Engineer: How can a small helical binder hold a surface where nonpolar side chains sit among acidic and basic ones? It has to cover the greasy parts without leaving charges buried and unpaired.

The target is the superoxide response transcriptional regulator SoxS, from Enterobacterales: MSHQQIVQTLIEWIDEHIDQPLNIDVVARKSGYSKWYLQRMFRQVMHQTLGDYIRQRRLSMAAVELRTTQRPIFDIAMDLGYVSQQTFSRVFRREFDRTPSDYRHQISA

The starting minibinder is: QQQEELNREVREYVRTFRRFIREYSREGIDVTRRKAIYAFFRVYYRFKRRHPGGSPDEFFNTEELRRLIEELRRQQ

This is the structural model for those sequences.
Amino acid sequence: MSHQQIVQTLIEWIDEHIDQPLNIDVVARKSGYSKWYLQRMFRQVMHQTLGDYIRQRRLSMAAVELRTTQRPIFDIAMDLGYVSQQTFSRVFRREFDRTPSDYRHQISA
Amino acid sequence: QQQEELNREVREYVRTFRRFIREYSREGIDVTRRKAIYAFFRVYYRFKRRHPGGSPDEFFNTEELRRLIEELRRQQ
């Protein structure tokens, strides 16, 4: 399989397990590739690290949940694998320039 | 900029998920529960990866969505 095909398969698996503990070690074990080789393939195909992909996907899903559901922010953060709501809020604000609470209640530009 | 593009993508997903809620809430499926939300995202993200120019109308006519709905009914 080409690097593009391998990474595409990994992305599908990651998306299926996005609400579970995920990091480079877990994906390496699932795929059978070394961590170094995985990151190399991911950078080549996706132009970002595997960790960055997971973080961005989780933040995107969180943003949609904030706008479409009434689920408590604590529950959203925990279900997406963050160790605390504080950590989630800091990472979310860095990406979206708003806290999760502000994002939920703002009219989108 | 990258943030602006991300925000635009999220808005599209918000609209599409809200449509999913509207169309399938009447079928006795709790589409706002965690499992339904994440299952929707998995199927929709897969659709967009495989069909970058795909429209929401096309998505709502896919076999993948039909299978998702059947699975969600079975889980309730």

Analyst: Every structure and outcome here is predicted, and none of these binders has been made or tested. The binder's first helix lies along target V64, R67, T68 and F96. Its second covers target M61 and extends arginines toward E12, D15, E16, D19 and D79.

Engineer: What does L6P+R49K do, with a substitution in each of those helices?

Analyst: It ranks worse than the start, which remains the running best. Binder L6 rests against target E95 and F96, whereas proline only grazes E95. Binder R49 touches target I11 and forms a salt bridge with D15, but lysine finds no lasting partner. Either loss could be responsible.

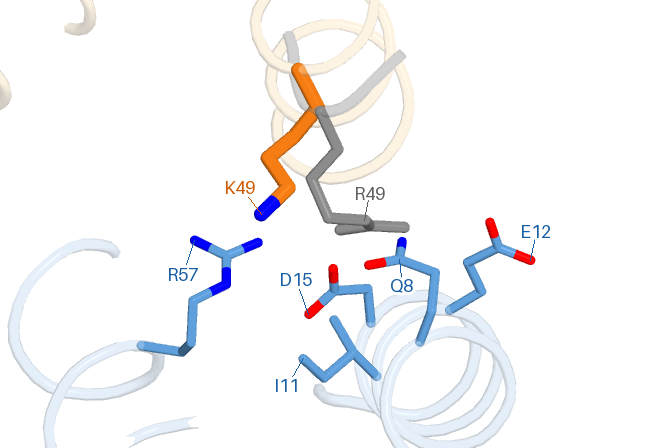
R49K near target I11 and D15, with the old side chain gray, the new one orange and target residues blue. Here and below, any dashes link polar atoms that lie close in one sampled model; the text follows the consensus of the predictions, so the two can differ.

Engineer: How about V14Y+R42K?

Analyst: That design underperforms in silico. In the first helix, Y14 touches the same target V64, R67 and T68 as valine. In the second, K42 trades arginine's salt bridge with target E16 for one with D19. Binder R18 also loses its hydrogen bond to the target R67 backbone, and R34 its bridge to D19. The bulky ring may shift the fit, but the substitutions aren't separated.

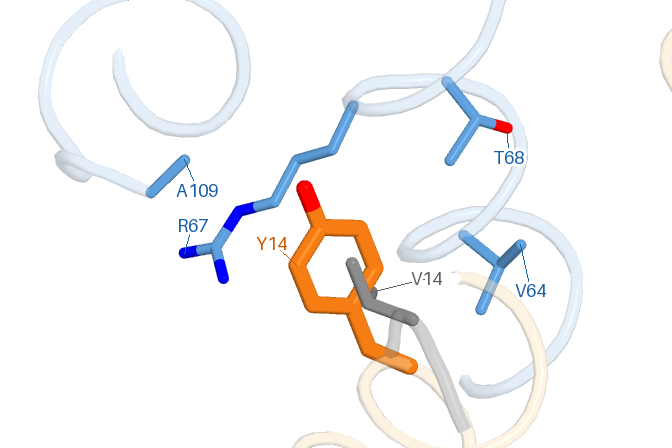
V14Y beside target V64, R67 and T68.

Engineer: And R49P alone?

Analyst: It is expected to be a weaker binder. Like lysine, proline loses the hold on target I11 and D15, and it can distort a helix too. Arginine's reach and broad charged tip probably suit this spot.

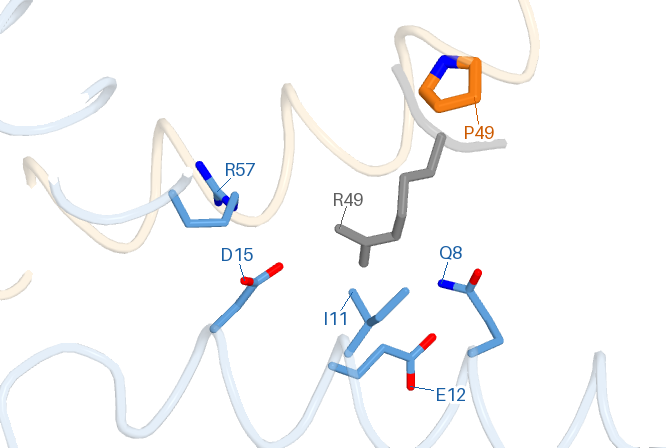
R49P near target I11, D15 and R57.

Engineer: What happens with V14I+Y38R?

Analyst: The pair comes out behind in the prediction. Binder I14 keeps target V64 and R67 but loses T68. Binder Y38 spreads across target D19, M61, D79 and L80 and hydrogen-bonds to E65, while arginine retains only D19, through a salt bridge. That charge pair may be a poor trade for the ring's coverage.

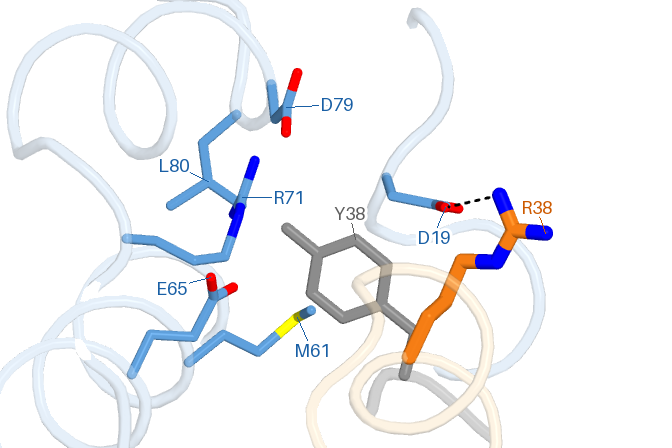
Y38R among target D19, M61, E65, D79 and L80.

Engineer: Q3L+R18L puts leucines into the first helix. How does it fare?

Analyst: It ranks worse. Binder position 3 only skims the target either way. L18 leans against target T68 but cannot donate arginine's hydrogen bond to the R67 backbone, plausibly the greater cost.

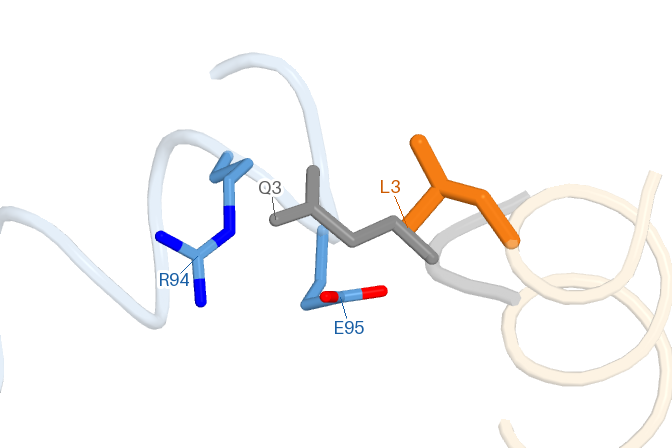
Q3L near target R94 and E95, with the old binder laid onto the new pose.

Engineer: What about I37H+Y45E, both in the second helix?

Analyst: This design underperforms in silico, so the start still stands. Binder H37 adds target M61 and V64 to isoleucine's contact with E65, though F41 loses V64. Binder Y45 lies against target R57. Glutamate forms a salt bridge there but also approaches the negative D15, and that repulsion or the missing ring may outweigh the bridge.

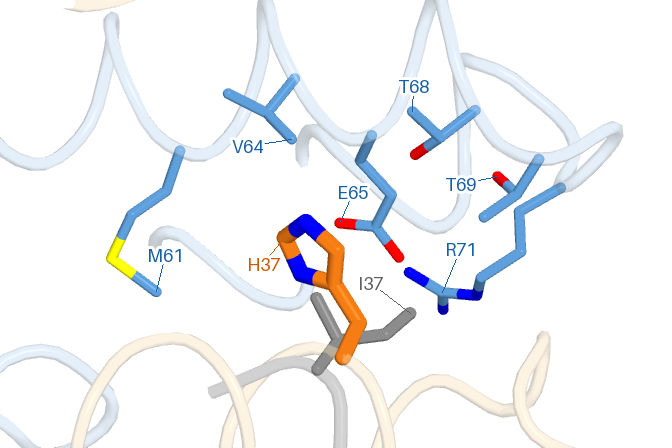
I37H beside target M61, V64 and E65.

Engineer: And N7A+Y45W?

Analyst: It comes out ahead in the prediction and becomes the running best. Binder N7 only brushes target F96, and alanine has no persistent contact. W45 extends tyrosine's contact with target R57 to D15, I18 and M61. The broad, uncharged indole is the likelier contributor, though alanine could help by favoring a helix.

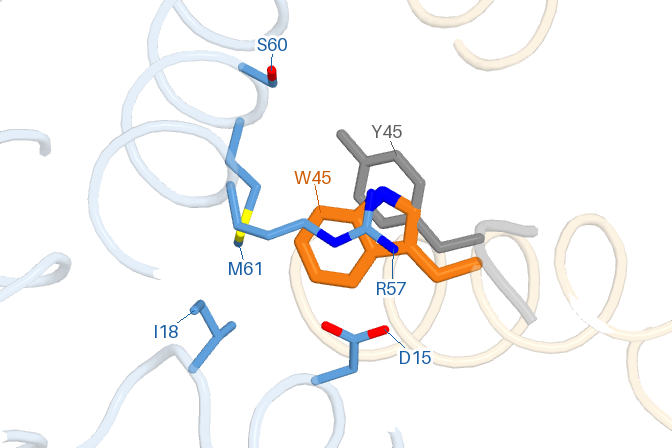
Y45W among target D15, I18, R57 and M61.

Engineer: With those carried forward, what does F41Y do?

Analyst: It is expected to be a far weaker binder. F41, in the second helix, sits against target M61 and V64. With tyrosine, the complex can't be placed reliably, so there are no new contacts to interpret. A hydroxyl may be too polar or need too much room on this greasy patch.

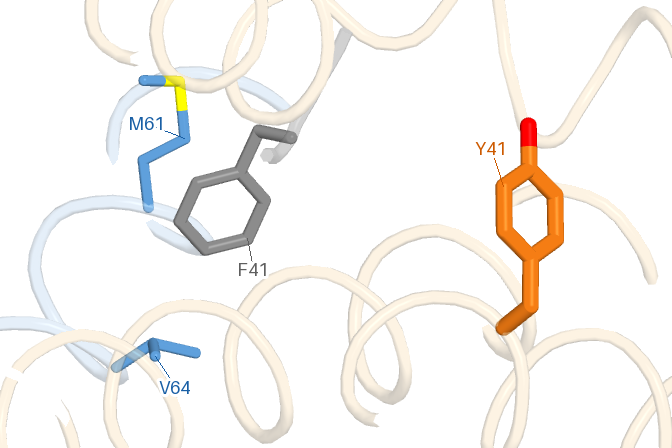
F41Y near target M61 and V64, with the variant laid onto the earlier design's pose.

Engineer: And F41L at the same position?

Analyst: Leucine outperforms phenylalanine in silico and joins the running best. It keeps target M61 and V64, while binder I37 now reaches V64 and Y38 regains its hydrogen bond to E65. R42 loses its bridge to target E16. A smaller nonpolar side chain seems to let its neighbors settle closer, which also fits the tyrosine result.

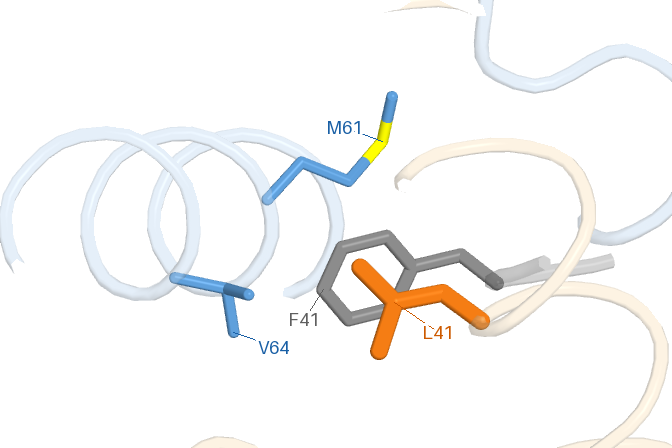
F41L against target M61 and V64.

Engineer: Where does R34Q+Y38H land?

Analyst: It ranks about level, and neither substitution is kept. Binder Q34 replaces the salt bridge to target D79 with a hydrogen bond and removes a positive charge near R71. H38 preserves tyrosine's contact with target M61 and hydrogen-bonds to D19 as well as E65. These polar replacements appear to do similar jobs.

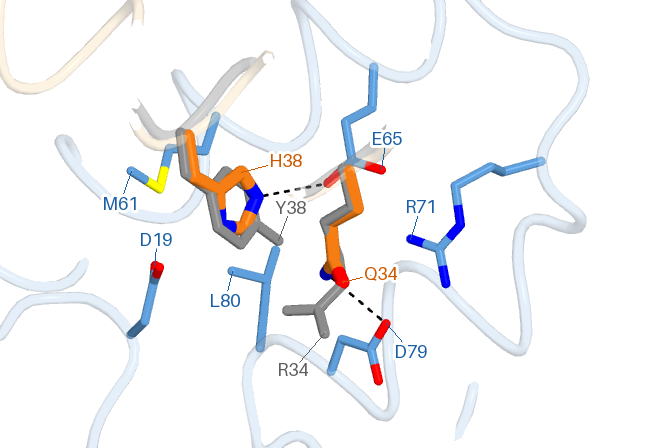
R34Q+Y38H near target D19, M61, E65, R71 and D79.

Engineer: What about Q3R, near the binder's amino terminus?

Analyst: The prediction is essentially unchanged. In the running best, Q3 hydrogen-bonds to the target R94 backbone and touches E95. Arginine exchanges those for a salt bridge with D97, apparently an even trade.

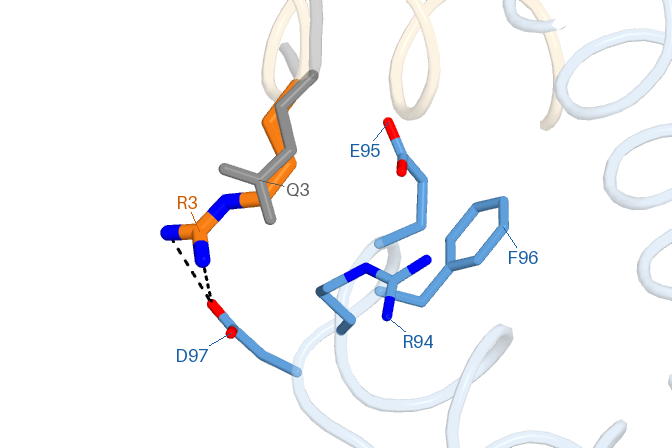
Q3R near target R94, E95 and D97.

Engineer: How does Q2S+V14I compare?

Analyst: It is expected to be a stronger binder and takes over as the running best. Binder position 2, in the terminal loop, has no lasting target contact before or after, and I14 touches target V64 and R67 just as valine does. Elsewhere, binder Q1 gains a backbone hydrogen bond to target Q56, L6 regains E95, and I37 loses V64. A snugger isoleucine or a repositioned terminus could be responsible, and the contacts don't settle which.

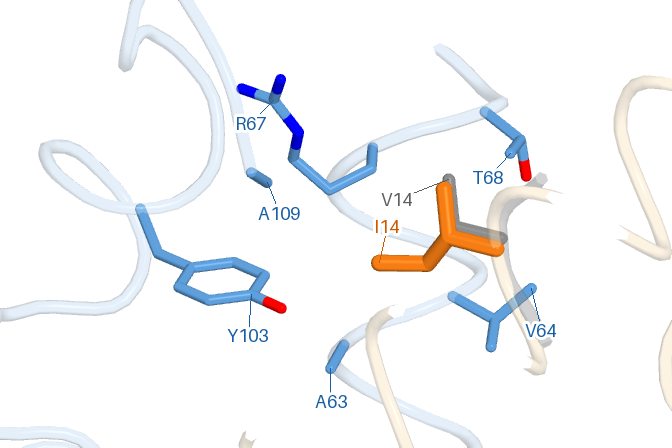
V14I beside target V64 and R67.

Engineer: Does Q3R behave differently on this background?

Analyst: It again ranks about the same and isn't kept. This time binder R3 retains glutamine's contacts with target R94 and E95 while adding the D97 bridge. An edge salt bridge may be worth little because water competes for both charges.

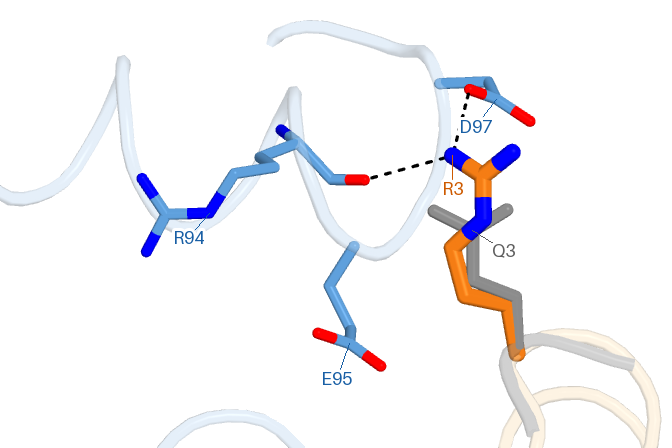
Q3R beside target R94, E95 and D97.

Engineer: And Y38H by itself?

Analyst: It comes out roughly even in the prediction, so tyrosine stays. Histidine preserves the contacts with target D19 and M61 and the hydrogen bond to E65. Both rings combine a flat face with a hydrogen-bonding group. The earlier arginine lost M61 and E65, which suggests that this combination matters.

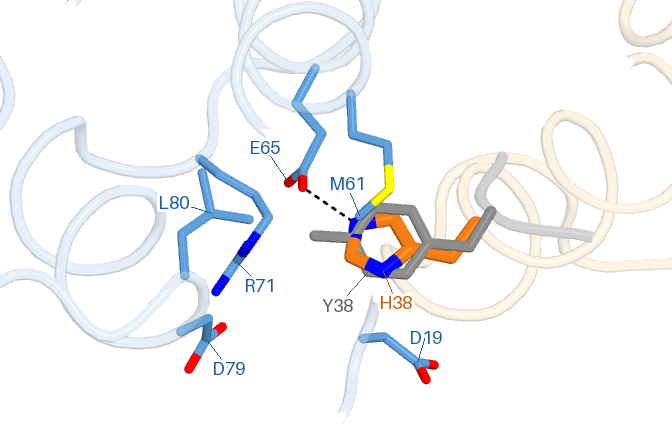
Y38H among target D19, M61 and E65.

Engineer: What does R34F do in the second helix?

Analyst: It ranks far worse. Binder R34 forms salt bridges with target D19 and D79, despite lying near R71. Phenylalanine has no sustained target contact, and even distant contacts of binder Q1 and L6 disappear. Since glutamine was tolerated alongside H38, the position seems to need a polar partner for the acids, though not necessarily a charge.

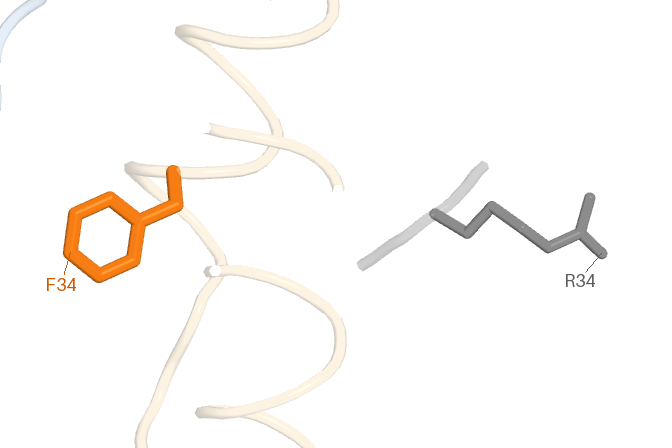
R34F, with the old binder laid onto the new pose and no target residue close enough to be drawn.

Engineer: How about R11E+R42K?

Analyst: In silico it performs about as well as the running best and isn't adopted. Binder R11, in the first helix, only grazes target A109, whereas glutamate forms a salt bridge with R67. K42 keeps the D19 bridge and moves arginine's backbone hydrogen bond from target D15 to E16. Lysine looks tolerable, though the new bridge could mask a cost.

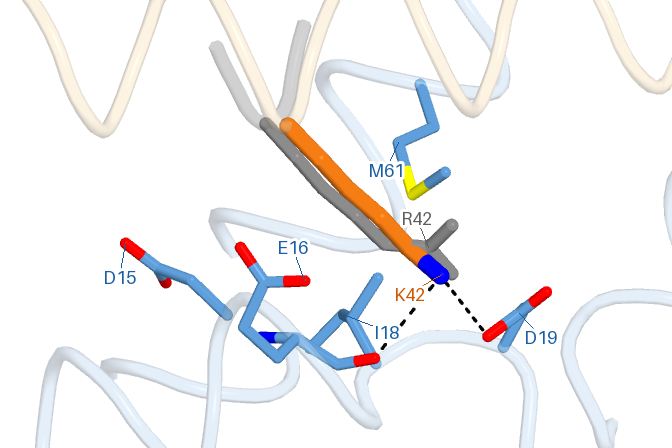
R42K near target D15, E16 and D19.

Engineer: And R42M+R46K?

Analyst: That design ranks about level too, leaving the running best unchanged. Binder M42 lies against target E16 and D19 without arginine's bridge or hydrogen bond. R46 by now only skims E16, and lysine makes no regular contact. Binder Y13 gains a hydrogen bond to target R57 and W45 regains I18, which may compensate. Charge at 42 appears dispensable in this setting.

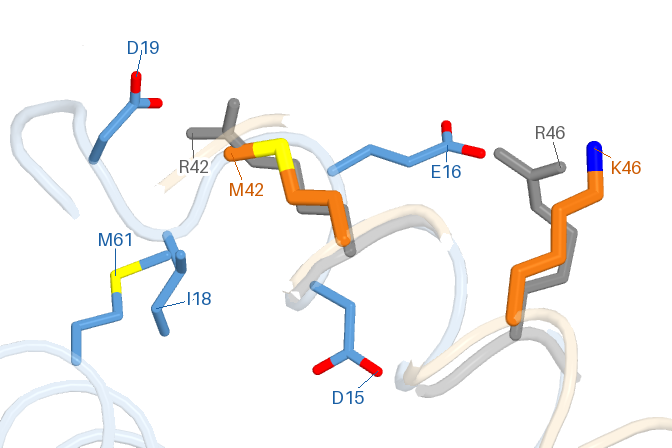
R42M+R46K near target D15, E16 and D19.

Engineer: Which design is best overall?

Analyst: The one carrying Q2S+N7A+V14I+F41L+Y45W. It ranks far better than the start, and its interface is predicted with confidence.

Its sequence is: QSQEELAREVREYIRTFRRFIREYSREGIDVTRRKAIYAFLRVYWRFKRRHPGGSPDEFFNTEELRRLIEELRRQQ

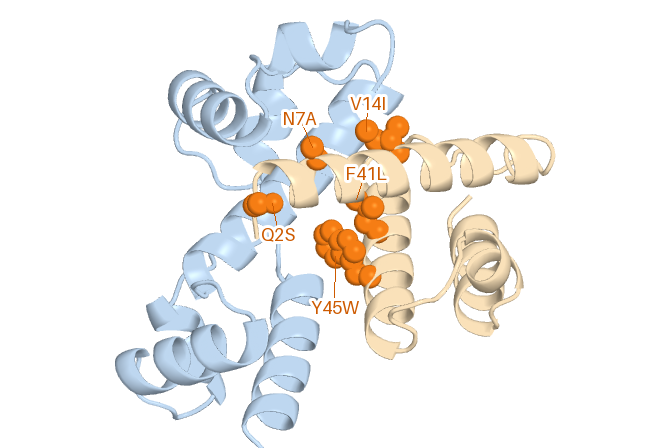
The whole final complex, with the target pale blue, the binder pale orange and the side chains that differ from the start as orange spheres.

Engineer: So what does this target want from a binder?

Analyst: The predictions favor a nonpolar center with polar partners around it. On target M61 and V64, binder position 41 does best with leucine. Position 45 appears to suit tryptophan, spanning target R57 and M61. Along the first helix, L6, V10, I14 and F17 cover target F96, V64 and T68, though the advantage of isoleucine, like that of tryptophan, is seen only in a pair.

Around that center, they favor a polar side chain at binder 34 facing target D79, tyrosine or histidine at 38 for E65, arginine at 49 for D15, and probably R18 for the R67 backbone. They argue against tyrosine at 41, phenylalanine at 34 and proline at 49. With less certainty, they disfavor proline at 6, tyrosine at 14, arginine at 38 and glutamate at 45. Extra salt bridges at the edge bring no clear predicted gain.